Target: DUF3081 family protein, from Marinobacterium: MEHRFSVVSALKAFNRITQRGEKGAEGHVLDGVTARAEYDGYTVSMTDGRVTLYIYFHNKYKFDFERSADLDRFMETLERLSE

Starting binder, an antibody Fv with a heavy and a light chain: VH: EVQLVESGGGLIQPGGSLRLSCVVSGFTLSKYLMSWIRQAPGKGLEWVSVILTDGETDYADSVKGRFTISRDSSQNTLYLQMNSLRAEDTAVYYCARLTFSDSAWGQGTLVTVSS VL: DIQMTQSPSPLSASVGDRVTITCQASQDILSFLNWYQQKPGKAPKLLIHDANRLQAGVPSRFSGSGSGTDFTFTISSLQPEDIATYYCQQYFSIPRTFGGGTKVEIK

Predicted complex (target, then binder):
Amino acid sequence: MEHRFSVVSALKAFNRITQRGEKGAEGHVLDGVTARAEYDGYTVSMTDGRVTLYIYFHNKYKFDFERSADLDRFMETLERLSE
Amino acid sequence: EVQLVESGGGLIQPGGSLRLSCVVSGFTLSKYLMSWIRQAPGKGLEWVSVILTDGETDYADSVKGRFTISRDSSQNTLYLQMNSLRAEDTAVYYCARLTFSDSAWGQGTLVTVSS
Amino acid sequence: DIQMTQSPSPLSASVGDRVTITCQASQDILSFLNWYQQKPGKAPKLLIHDANRLQAGVPSRFSGSGSGTDFTFTISSLQPEDIATYYCQQYFSIPRTFGGGTKVEIK
């Protein structure tokens, strides 16, 4: 389980960004990650410009990315932000 | 301008059925999580039901199997079908669009379940 | 379901008093908490989202704080128009449950 993605950990990163990040037009930004509460009222997203993570209802999620190396870097950033 | 208008409330006997309607304007209904929330006289707010943008629904345990949330996107209308009504279902019923940083509520429609 | 416990209920205070309402969640909800004001005969109005962020147009005498399980809503100087019932609501998970409410009355 130590190698699996954690929605709870990602929500901690989201919360860190929204509470401590700088507010911009598209949400809050911290450490190059933009956190956004989507207009649908239940989806949140985080993006570094290359990778986007969406978290939905019942902790379903989706990553949108082109290269696995980009995903790896994004995951390291999220892990740091969740600590 | 965002508006939500509930209708369909009234006096009904126990075991009866009612369908509540909520006509919305100023936004596209199917693009948002939509909720029914009720408030019994002199009591607090109680979540009743939710419908998500993909049509997935959920219900409070007290109404599961008796109430059905639905929508008609072409009419921008949210519904709550209430069957097998009980005295404890007596409340003002609000339709609401609740987002992370905003809320929009109707003024409510009263449902009274009494012999 | 996440239970939200509010206190006090009810609350009586004088104009100008500092009013404090607390809300406790049955589990960690981070900062995913709203505060609503409901005046008699009206629908609830959102005052604060994300535990501490005031809605546009909400007077600065209203504030919120807390994270995790313990949250506080404060009116720094109670005004006559603040007579209402105040509710916390968590939005960490569905169903988005409400606290039992705190009715604020003027002495």

No assay stands behind any of this: the structures and the effects on binding are all computed by models. Antibody residues are numbered sequentially along each chain.

## Step 1: heavy-chain residue 32

Following heavy-chain Tyr32 to Val, how does the binder compare with the starting design in its binding to the target?

Result: It is predicted to bind better, and becomes the running best. Residue 32 sits in CDR-H1, where Tyr packs against target Tyr39. The smaller, aliphatic Val still does so. The listed contacts therefore don't explain the gain.

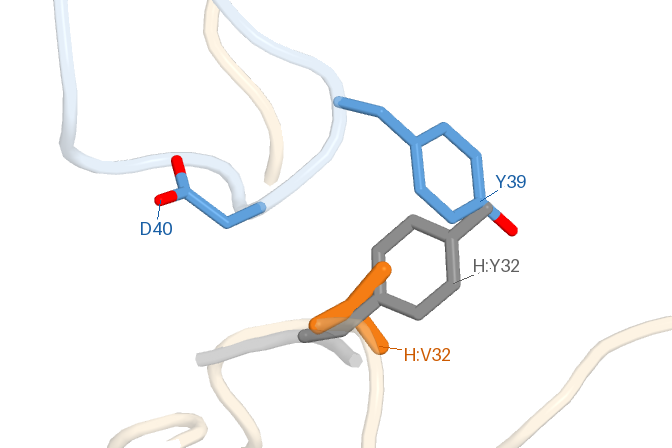
Heavy-chain Tyr32 to Val beside target Tyr39 and Asp40, with the old side chain gray, the new one orange and the target blue. Each close-up shows one of several predicted models, with close polar atoms joined by dashes; the text follows the consensus of the predictions, so the two can differ.

## Step 2: heavy-chain residue 100 and light-chain residue 53

Would heavy-chain Phe100 to Arg, together with light-chain Arg53 to Gln, tighten or loosen the grip on the target?

Result: Loosen it, the model predicts; the running best stays. In CDR-H3, Phe100 packs across target Ala37, Gly41, Tyr42, Thr43 and Val44, but Arg100 keeps only Ala37 and Val44. In CDR-L2, Arg53 hydrogen-bonds to the backbone of target Thr18, and Gln53 makes only marginal contact. A charged side chain probably suits the largely apolar patch under Phe100 poorly, but the mutations come together, so the blame can't be divided.

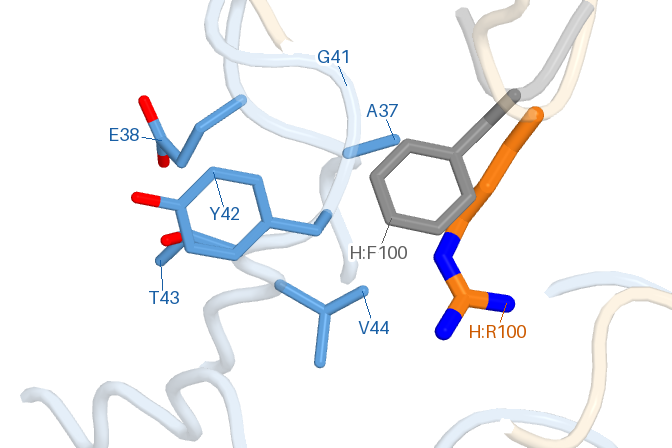
Heavy-chain Phe100 to Arg, with target Ala37, Glu38, Gly41, Tyr42, Thr43 and Val44.

## Step 3: light-chain residues 31 and 94

Describe how the variant with light-chain Ser31 to Thr and Ile94 to Val binds the target compared with the running best.

Result: It is expected to bind about as well, so the running best stays. Thr31, in CDR-L1, keeps Ser31's hydrogen bond to target Asn15 and also packs on it. Val94, in CDR-L3, still packs on target Phe57 and reaches His58. Both swaps preserve the character of the side chain, which may be why little changes.

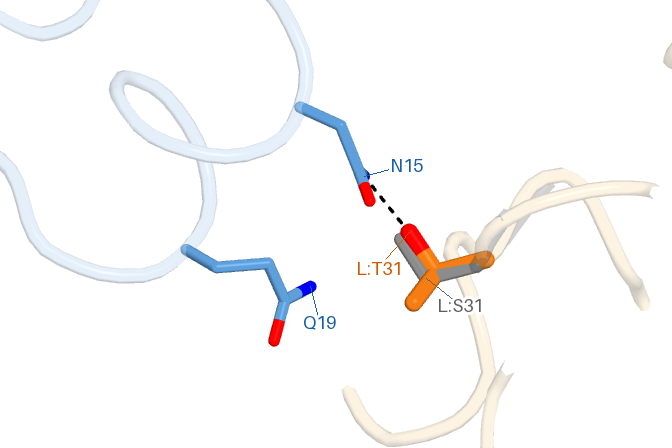
Light-chain Ser31 to Thr, with target Asn15 and Gln19.

## Step 4: heavy-chain residue 33 and light-chain residue 92

Following heavy-chain Leu33 to Phe and light-chain Phe92 to Ile, how does the binder compare with the running best in its binding to the target?

Result: It is predicted to bind far worse, and the running best stays. Before the change, Leu33 in CDR-H1 pairs backbone to backbone with target Asp40 and packs on Tyr42, while Phe92 in CDR-L3 packs on target Leu11. For the variant, the model gives no reliable arrangement, so its contacts can't explain the loss, nor can either mutation be singled out.

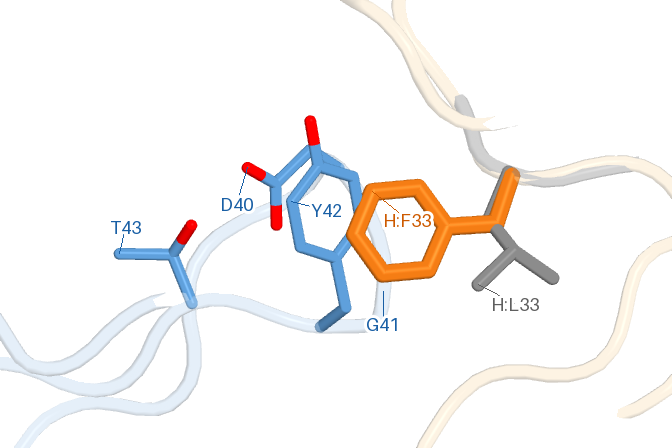
Heavy-chain Leu33 to Phe, laid onto the earlier design's pose, with target Asp40, Gly41, Tyr42 and Thr43.

## Step 5: heavy-chain residue 52

Would heavy-chain Leu52 to Ser tighten or loosen the grip on the target?

Result: Tighten it, by prediction, and Ser52 joins Val32 in the running best. In CDR-H2, both Leu52 and Ser52 pack on target Tyr42 and Phe57. What is new lies nearby: heavy-chain Asp58 now hydrogen-bonds to target His58. That added polar contact may account for the gain.

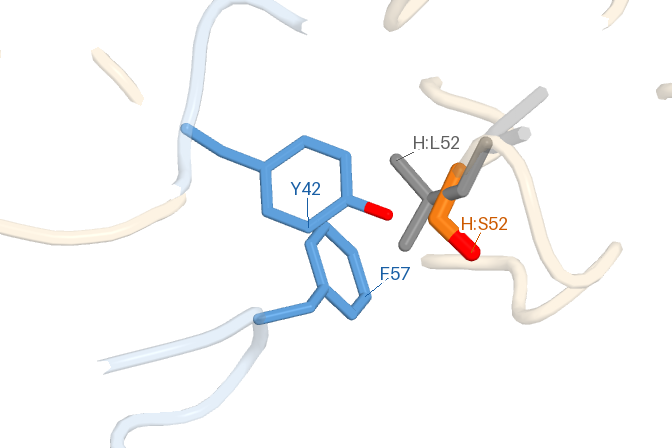
Heavy-chain Leu52 to Ser, with target Tyr42 and Phe57.

## Step 6: light-chain residue 31

Describe how the light-chain Ser31 to Thr variant, now on its own, binds the target compared with the running best.

Result: It is modelled to bind much as the running best does, which stays. Ser31 hydrogen-bonds to target Asn15 and Gln19 and packs on Gln19. Thr31 does all of this and packs on Asn15 too. The hydroxyl is common to both residues, so similar binding is no surprise.

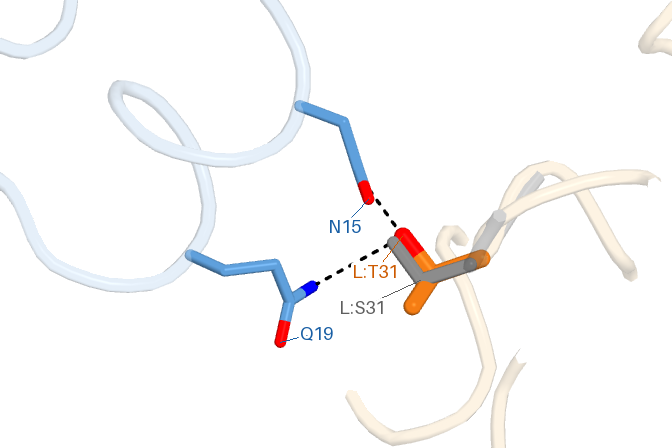
Light-chain Ser31 to Thr, with target Asn15 and Gln19.

## Step 7: heavy-chain residue 53 and light-chain residue 50

Following heavy-chain Thr53 to Ser and light-chain Asp50 to Asn, how does the binder compare with the running best in its binding to the target?

Result: It is predicted to bind worse, and the running best stays. In CDR-H2, Ser53 keeps a side-chain hydrogen bond to target Tyr42 but loses Thr53's backbone hydrogen bond and its packing there. In CDR-L2, Asn50 loses both of Asp50's hydrogen bonds to target Gln19, and light-chain Ser31 lets go of Gln19 as well. These losses probably matter together; the step can't separate them.

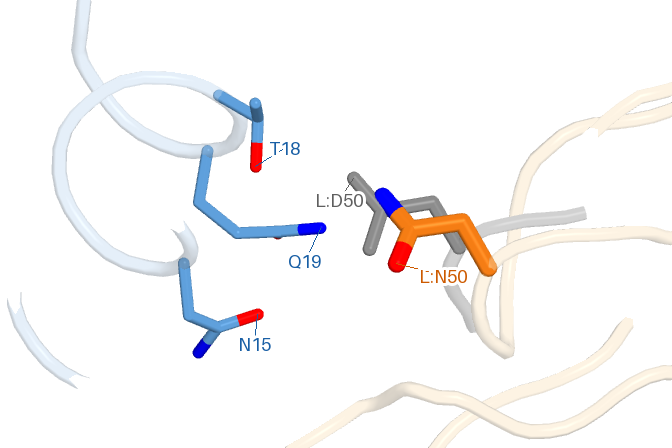
Light-chain Asp50 to Asn, with target Asn15, Thr18 and Gln19.

## Step 8: heavy-chain residue 32 and light-chain residue 52

Would heavy-chain Val32 to Pro, with light-chain Asn52 to Ser, tighten or loosen the grip on the target?

Result: Loosen it greatly, the model predicts; the running best stays. Pro32 still packs on target Tyr39 and Asp40, as Val32 does. In CDR-L2, Asn52 hydrogen-bonds to target Gln19, whereas Ser52 has no steady contact, and light-chain Ser31 stops packing on Gln19. Proline's rigidity could also disturb CDR-H1, but neither mutation is tested alone.

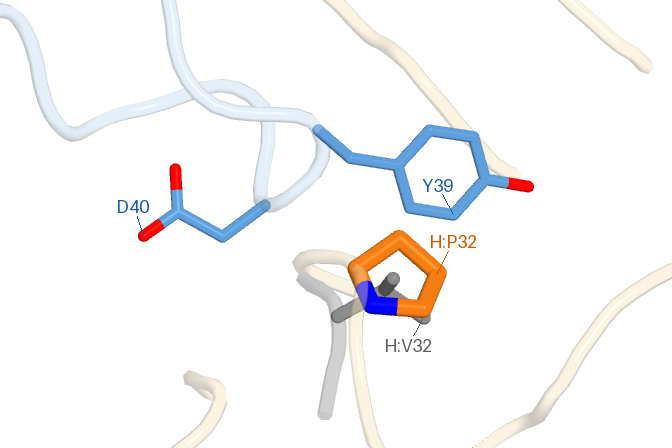
Heavy-chain Val32 to Pro, with target Tyr39 and Asp40.

## Step 9: heavy-chain residue 98

Describe how the heavy-chain Leu98 to Gln variant binds the target compared with the running best.

Result: It is expected to bind comparably, and the running best stays. Residue 98, in CDR-H3, is at the margin of the interface with either side chain, which may be why it tolerates the change. Around it, heavy-chain Thr99 trades target Gly41 for Tyr39, and light-chain Ser31 and Phe32 lose packing on target Gln19 and Leu11, without a clear predicted cost.

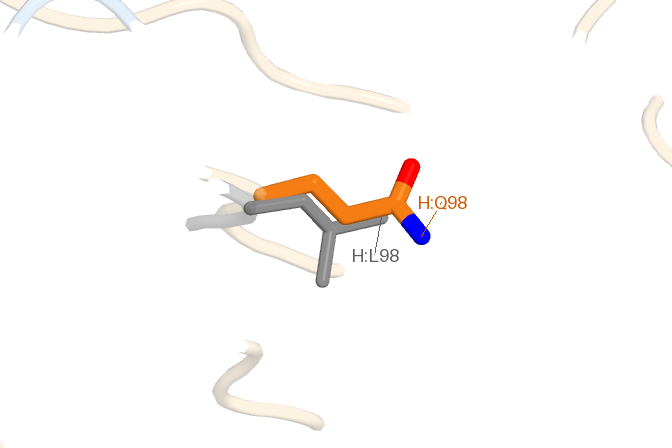
Heavy-chain Leu98 to Gln, with no target residue close enough to be drawn.

## Step 10: light-chain residues 31 and 52

Following light-chain Ser31 to Thr and Asn52 to His, how does the binder compare with the running best in its binding to the target?

Result: It is predicted to bind better, so Thr31 and His52 enter the running best. Thr31 keeps Ser31's contacts with target Asn15 and Gln19, and His52 keeps Asn52's hydrogen bond to Gln19. Heavy-chain Asp58 gains packing on target His58, while light-chain Phe32 loses Leu11 and Asp50 loses its backbone hydrogen bond to Gln19. Since Ser31 to Thr alone changes little in step 6, His52 is probably needed for the gain, alone or in partnership with Thr31. The contacts don't show why.

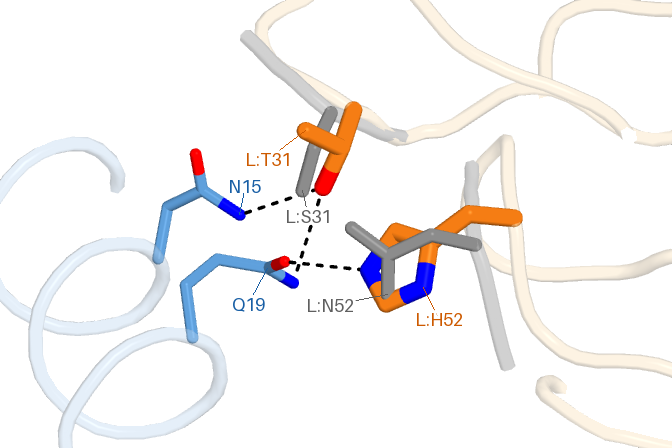
Light-chain Ser31 to Thr and Asn52 to His, with target Asn15 and Gln19.

## Step 11: light-chain residue 31

Would light-chain Thr31 to Ala tighten or loosen the grip on the target?

Result: Loosen it, by prediction; the running best stays. Ala31 still packs on target Gln19, but only its backbone hydrogen-bonds to Asn15, and the bond to Gln19 is gone. Light-chain Phe32, Asp50 and Arg53 pick up contacts with target Leu11, Gln19 and His28, yet these don't appear to compensate for the missing hydroxyl.

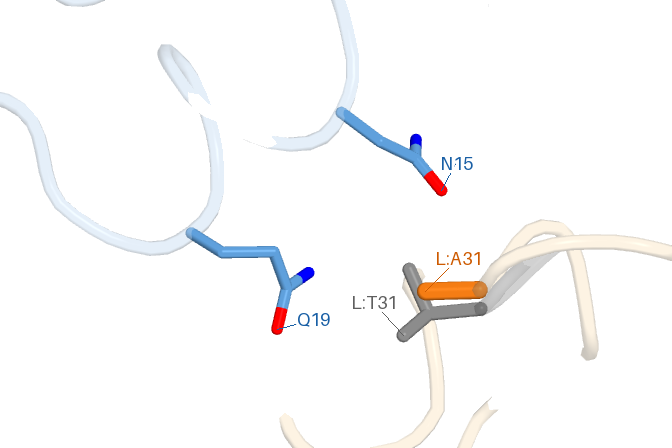
Light-chain Thr31 to Ala, with target Asn15 and Gln19.

## Step 12: heavy-chain residue 53

Describe how the heavy-chain Thr53 to Tyr variant binds the target compared with the running best.

Result: It is predicted to bind more weakly, and the running best stays. Tyr53 keeps the backbone hydrogen bond to target Tyr42 and the packing there, but not Thr53's side-chain hydrogen bond. Heavy-chain Asp58 also stops packing on target His58. The much larger side chain may fit less well here.

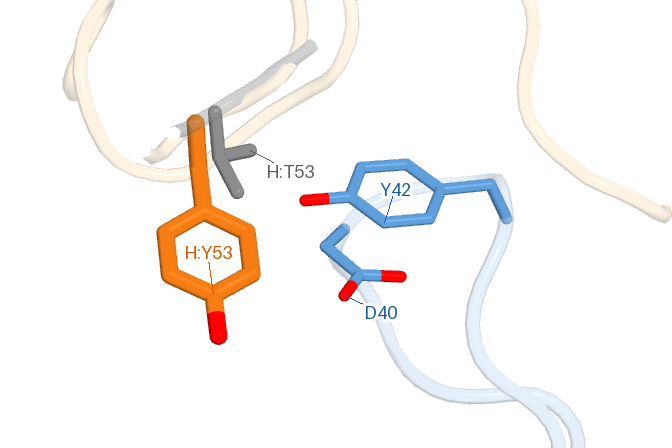
Heavy-chain Thr53 to Tyr, with target Asp40 and Tyr42.

## Step 13: light-chain residue 31

Following light-chain Thr31 to Glu, how does the binder compare with the running best in its binding to the target?

Result: It is predicted to bind far worse, and the running best stays. Glu31 still hydrogen-bonds to and packs on target Gln19, but loses the hydrogen bond to Asn15. The larger, negatively charged side chain probably suits this spot poorly, though the lost contact alone hardly explains so large a drop.

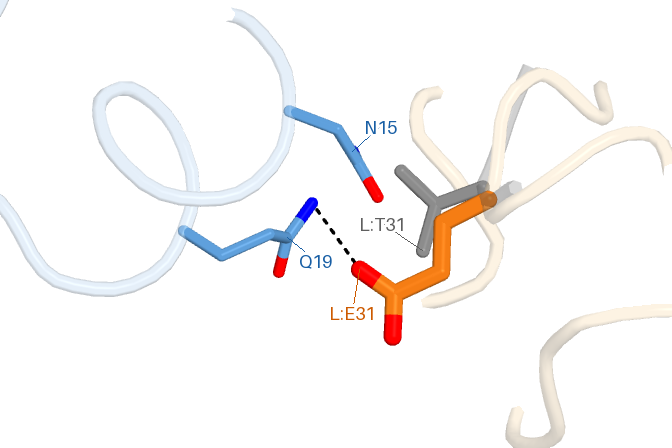
Light-chain Thr31 to Glu, with target Asn15 and Gln19.

## Step 14: light-chain residue 32

Would light-chain Phe32 to Asn tighten or loosen the grip on the target?

Result: Loosen it greatly, the model predicts; the running best stays. In CDR-L1, Phe32 packs on target Phe14, while Asn32 only grazes Asn15. Light-chain His52 also loses its hydrogen bond to target Gln19, and heavy-chain Thr53 its packing on Tyr42. A small polar side chain likely can't replace the aromatic one against Phe14.

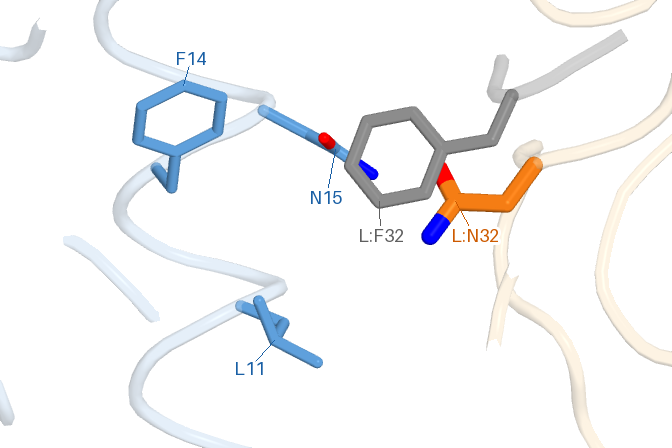
Light-chain Phe32 to Asn, with target Leu11, Phe14 and Asn15.

## Step 15: light-chain residue 30

Describe how the light-chain Leu30 to Ile variant binds the target compared with the running best.

Result: It is predicted to bind much more weakly, and the running best stays. Ile30, in CDR-L1, packs on target Leu11, Lys12 and Asn15 just as Leu30 does. Nearby, light-chain Asp28 gains a salt bridge with target Lys12, and Phe32 and Ile94 gain packing on Leu11 and His58. But Thr31 and His52 lose their contacts with target Gln19, which may be what costs the binding.

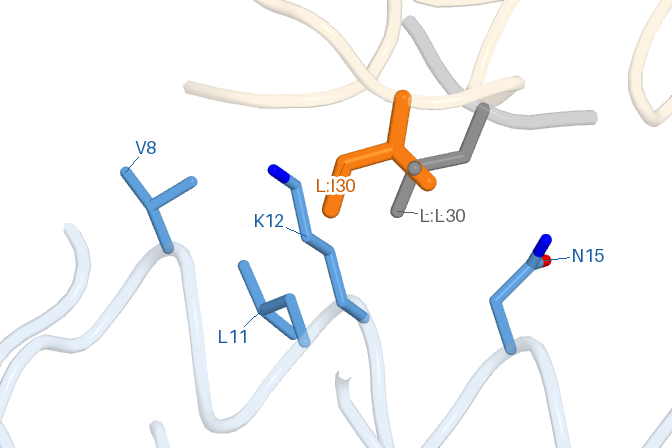
Light-chain Leu30 to Ile, with target Val8, Leu11, Lys12 and Asn15.

## Step 16: light-chain residue 31

Following light-chain Thr31 to Leu, how does the binder compare with the running best in its binding to the target?

Result: It is predicted to bind worse, and the running best stays. Leu31 packs on target Asn15 and Gln19, but its only hydrogen bond, to Asn15, comes from its backbone. Light-chain Asp50 loses its hydrogen bond to Gln19, and Leu30 its packing on Asn15. Phe32 and Ile94 gain packing on target Leu11 and His58. An apolar side chain probably can't satisfy these polar target residues.

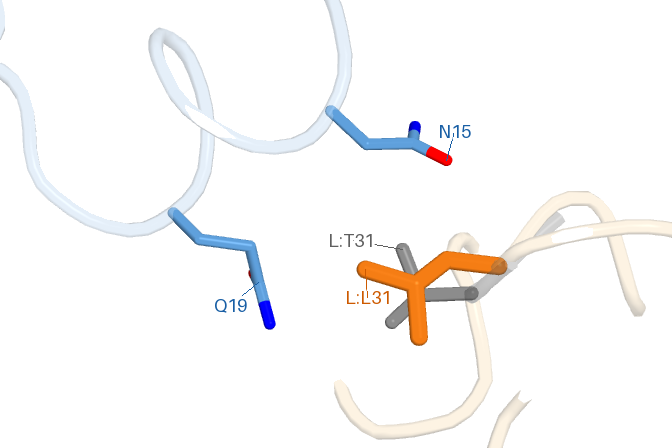
Light-chain Thr31 to Leu, with target Asn15 and Gln19.

## Step 17: heavy-chain residue 56

Would heavy-chain Glu56 to Leu tighten or loosen the grip on the target?

Result: Neither, by prediction; the running best stays. In CDR-H2, Glu56 packs on target Phe57 and forms a salt bridge with Lys60. Leu56 keeps the packing and gives up the salt bridge, which seems to contribute little overall.

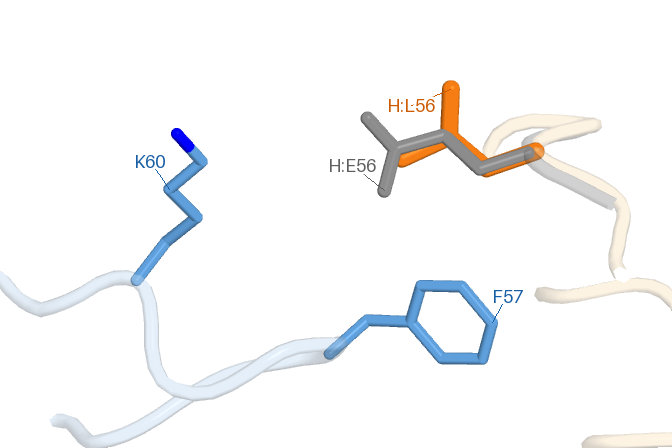
Heavy-chain Glu56 to Leu, with target Phe57 and Lys60.

## Step 18: heavy-chain residue 32

Describe how the heavy-chain Val32 to Tyr variant, which restores the starting residue, binds the target compared with the running best.

Result: It is expected to bind just about as well, and the running best stays. Val32 and Tyr32 both pack on target Tyr39 and Asp40. The advantage Val shows in step 1 doesn't reappear here, so it may depend on the rest of the design.

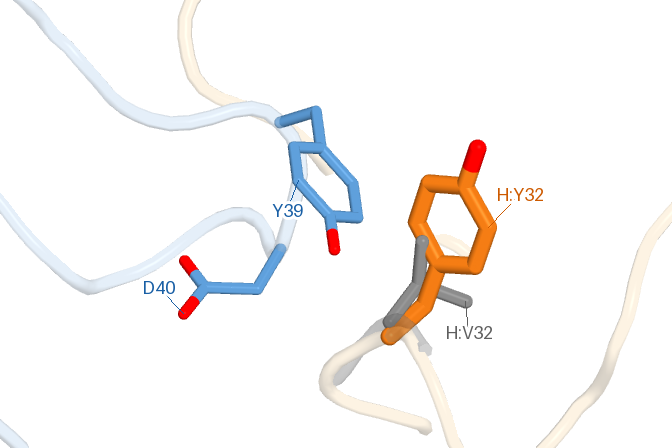
Heavy-chain Val32 to Tyr, with target Tyr39 and Asp40.

## The overall best

The best design is the one from step 10, predicted to bind far better than the start. It carries heavy-chain Tyr32 to Val and Leu52 to Ser, and light-chain Ser31 to Thr and Asn52 to His: VH: EVQLVESGGGLIQPGGSLRLSCVVSGFTLSKVLMSWIRQAPGKGLEWVSVISTDGETDYADSVKGRFTISRDSSQNTLYLQMNSLRAEDTAVYYCARLTFSDSAWGQGTLVTVSS VL: DIQMTQSPSPLSASVGDRVTITCQASQDILTFLNWYQQKPGKAPKLLIHDAHRLQAGVPSRFSGSGSGTDFTFTISSLQPEDIATYYCQQYFSIPRTFGGGTKVEIK

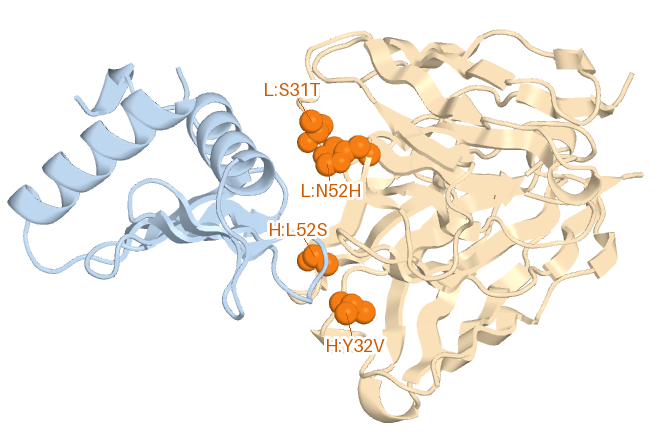
The whole final complex, with the target pale blue, the binder pale orange and the side chains that differ from the start as orange spheres.

## What this target wants from a binder

What do the predictions favor? Against target Asn15 and Gln19, a small hydroxyl side chain at light-chain 31: Ser and Thr serve similarly, while Ala, Leu and especially Glu are disfavored. Beside it, His at light-chain 52 looks favorable together with Thr31. Asp50 and Arg53 are worth keeping, though their replacements are tested only in pairs.

Against the target's apolar helix face, keep light-chain Leu30 and Phe32; even Ile at 30 is costly. Around target Tyr42 and Phe57, the predictions favor Ser at heavy-chain 52 and Thr at 53, where Tyr is disfavored. Keep heavy-chain Phe100 and Leu33 and light-chain Phe92 too, with the caution that their changes come in pairs.

Some positions are forgiving. Heavy-chain 32 accepts Val or Tyr, though Pro is suspect; 56 accepts Glu or Leu, and 98 Leu or Gln. Above all, avoid placing charge or lost polarity where light-chain 31 meets the target, and don't assume that a preserved contact means preserved binding.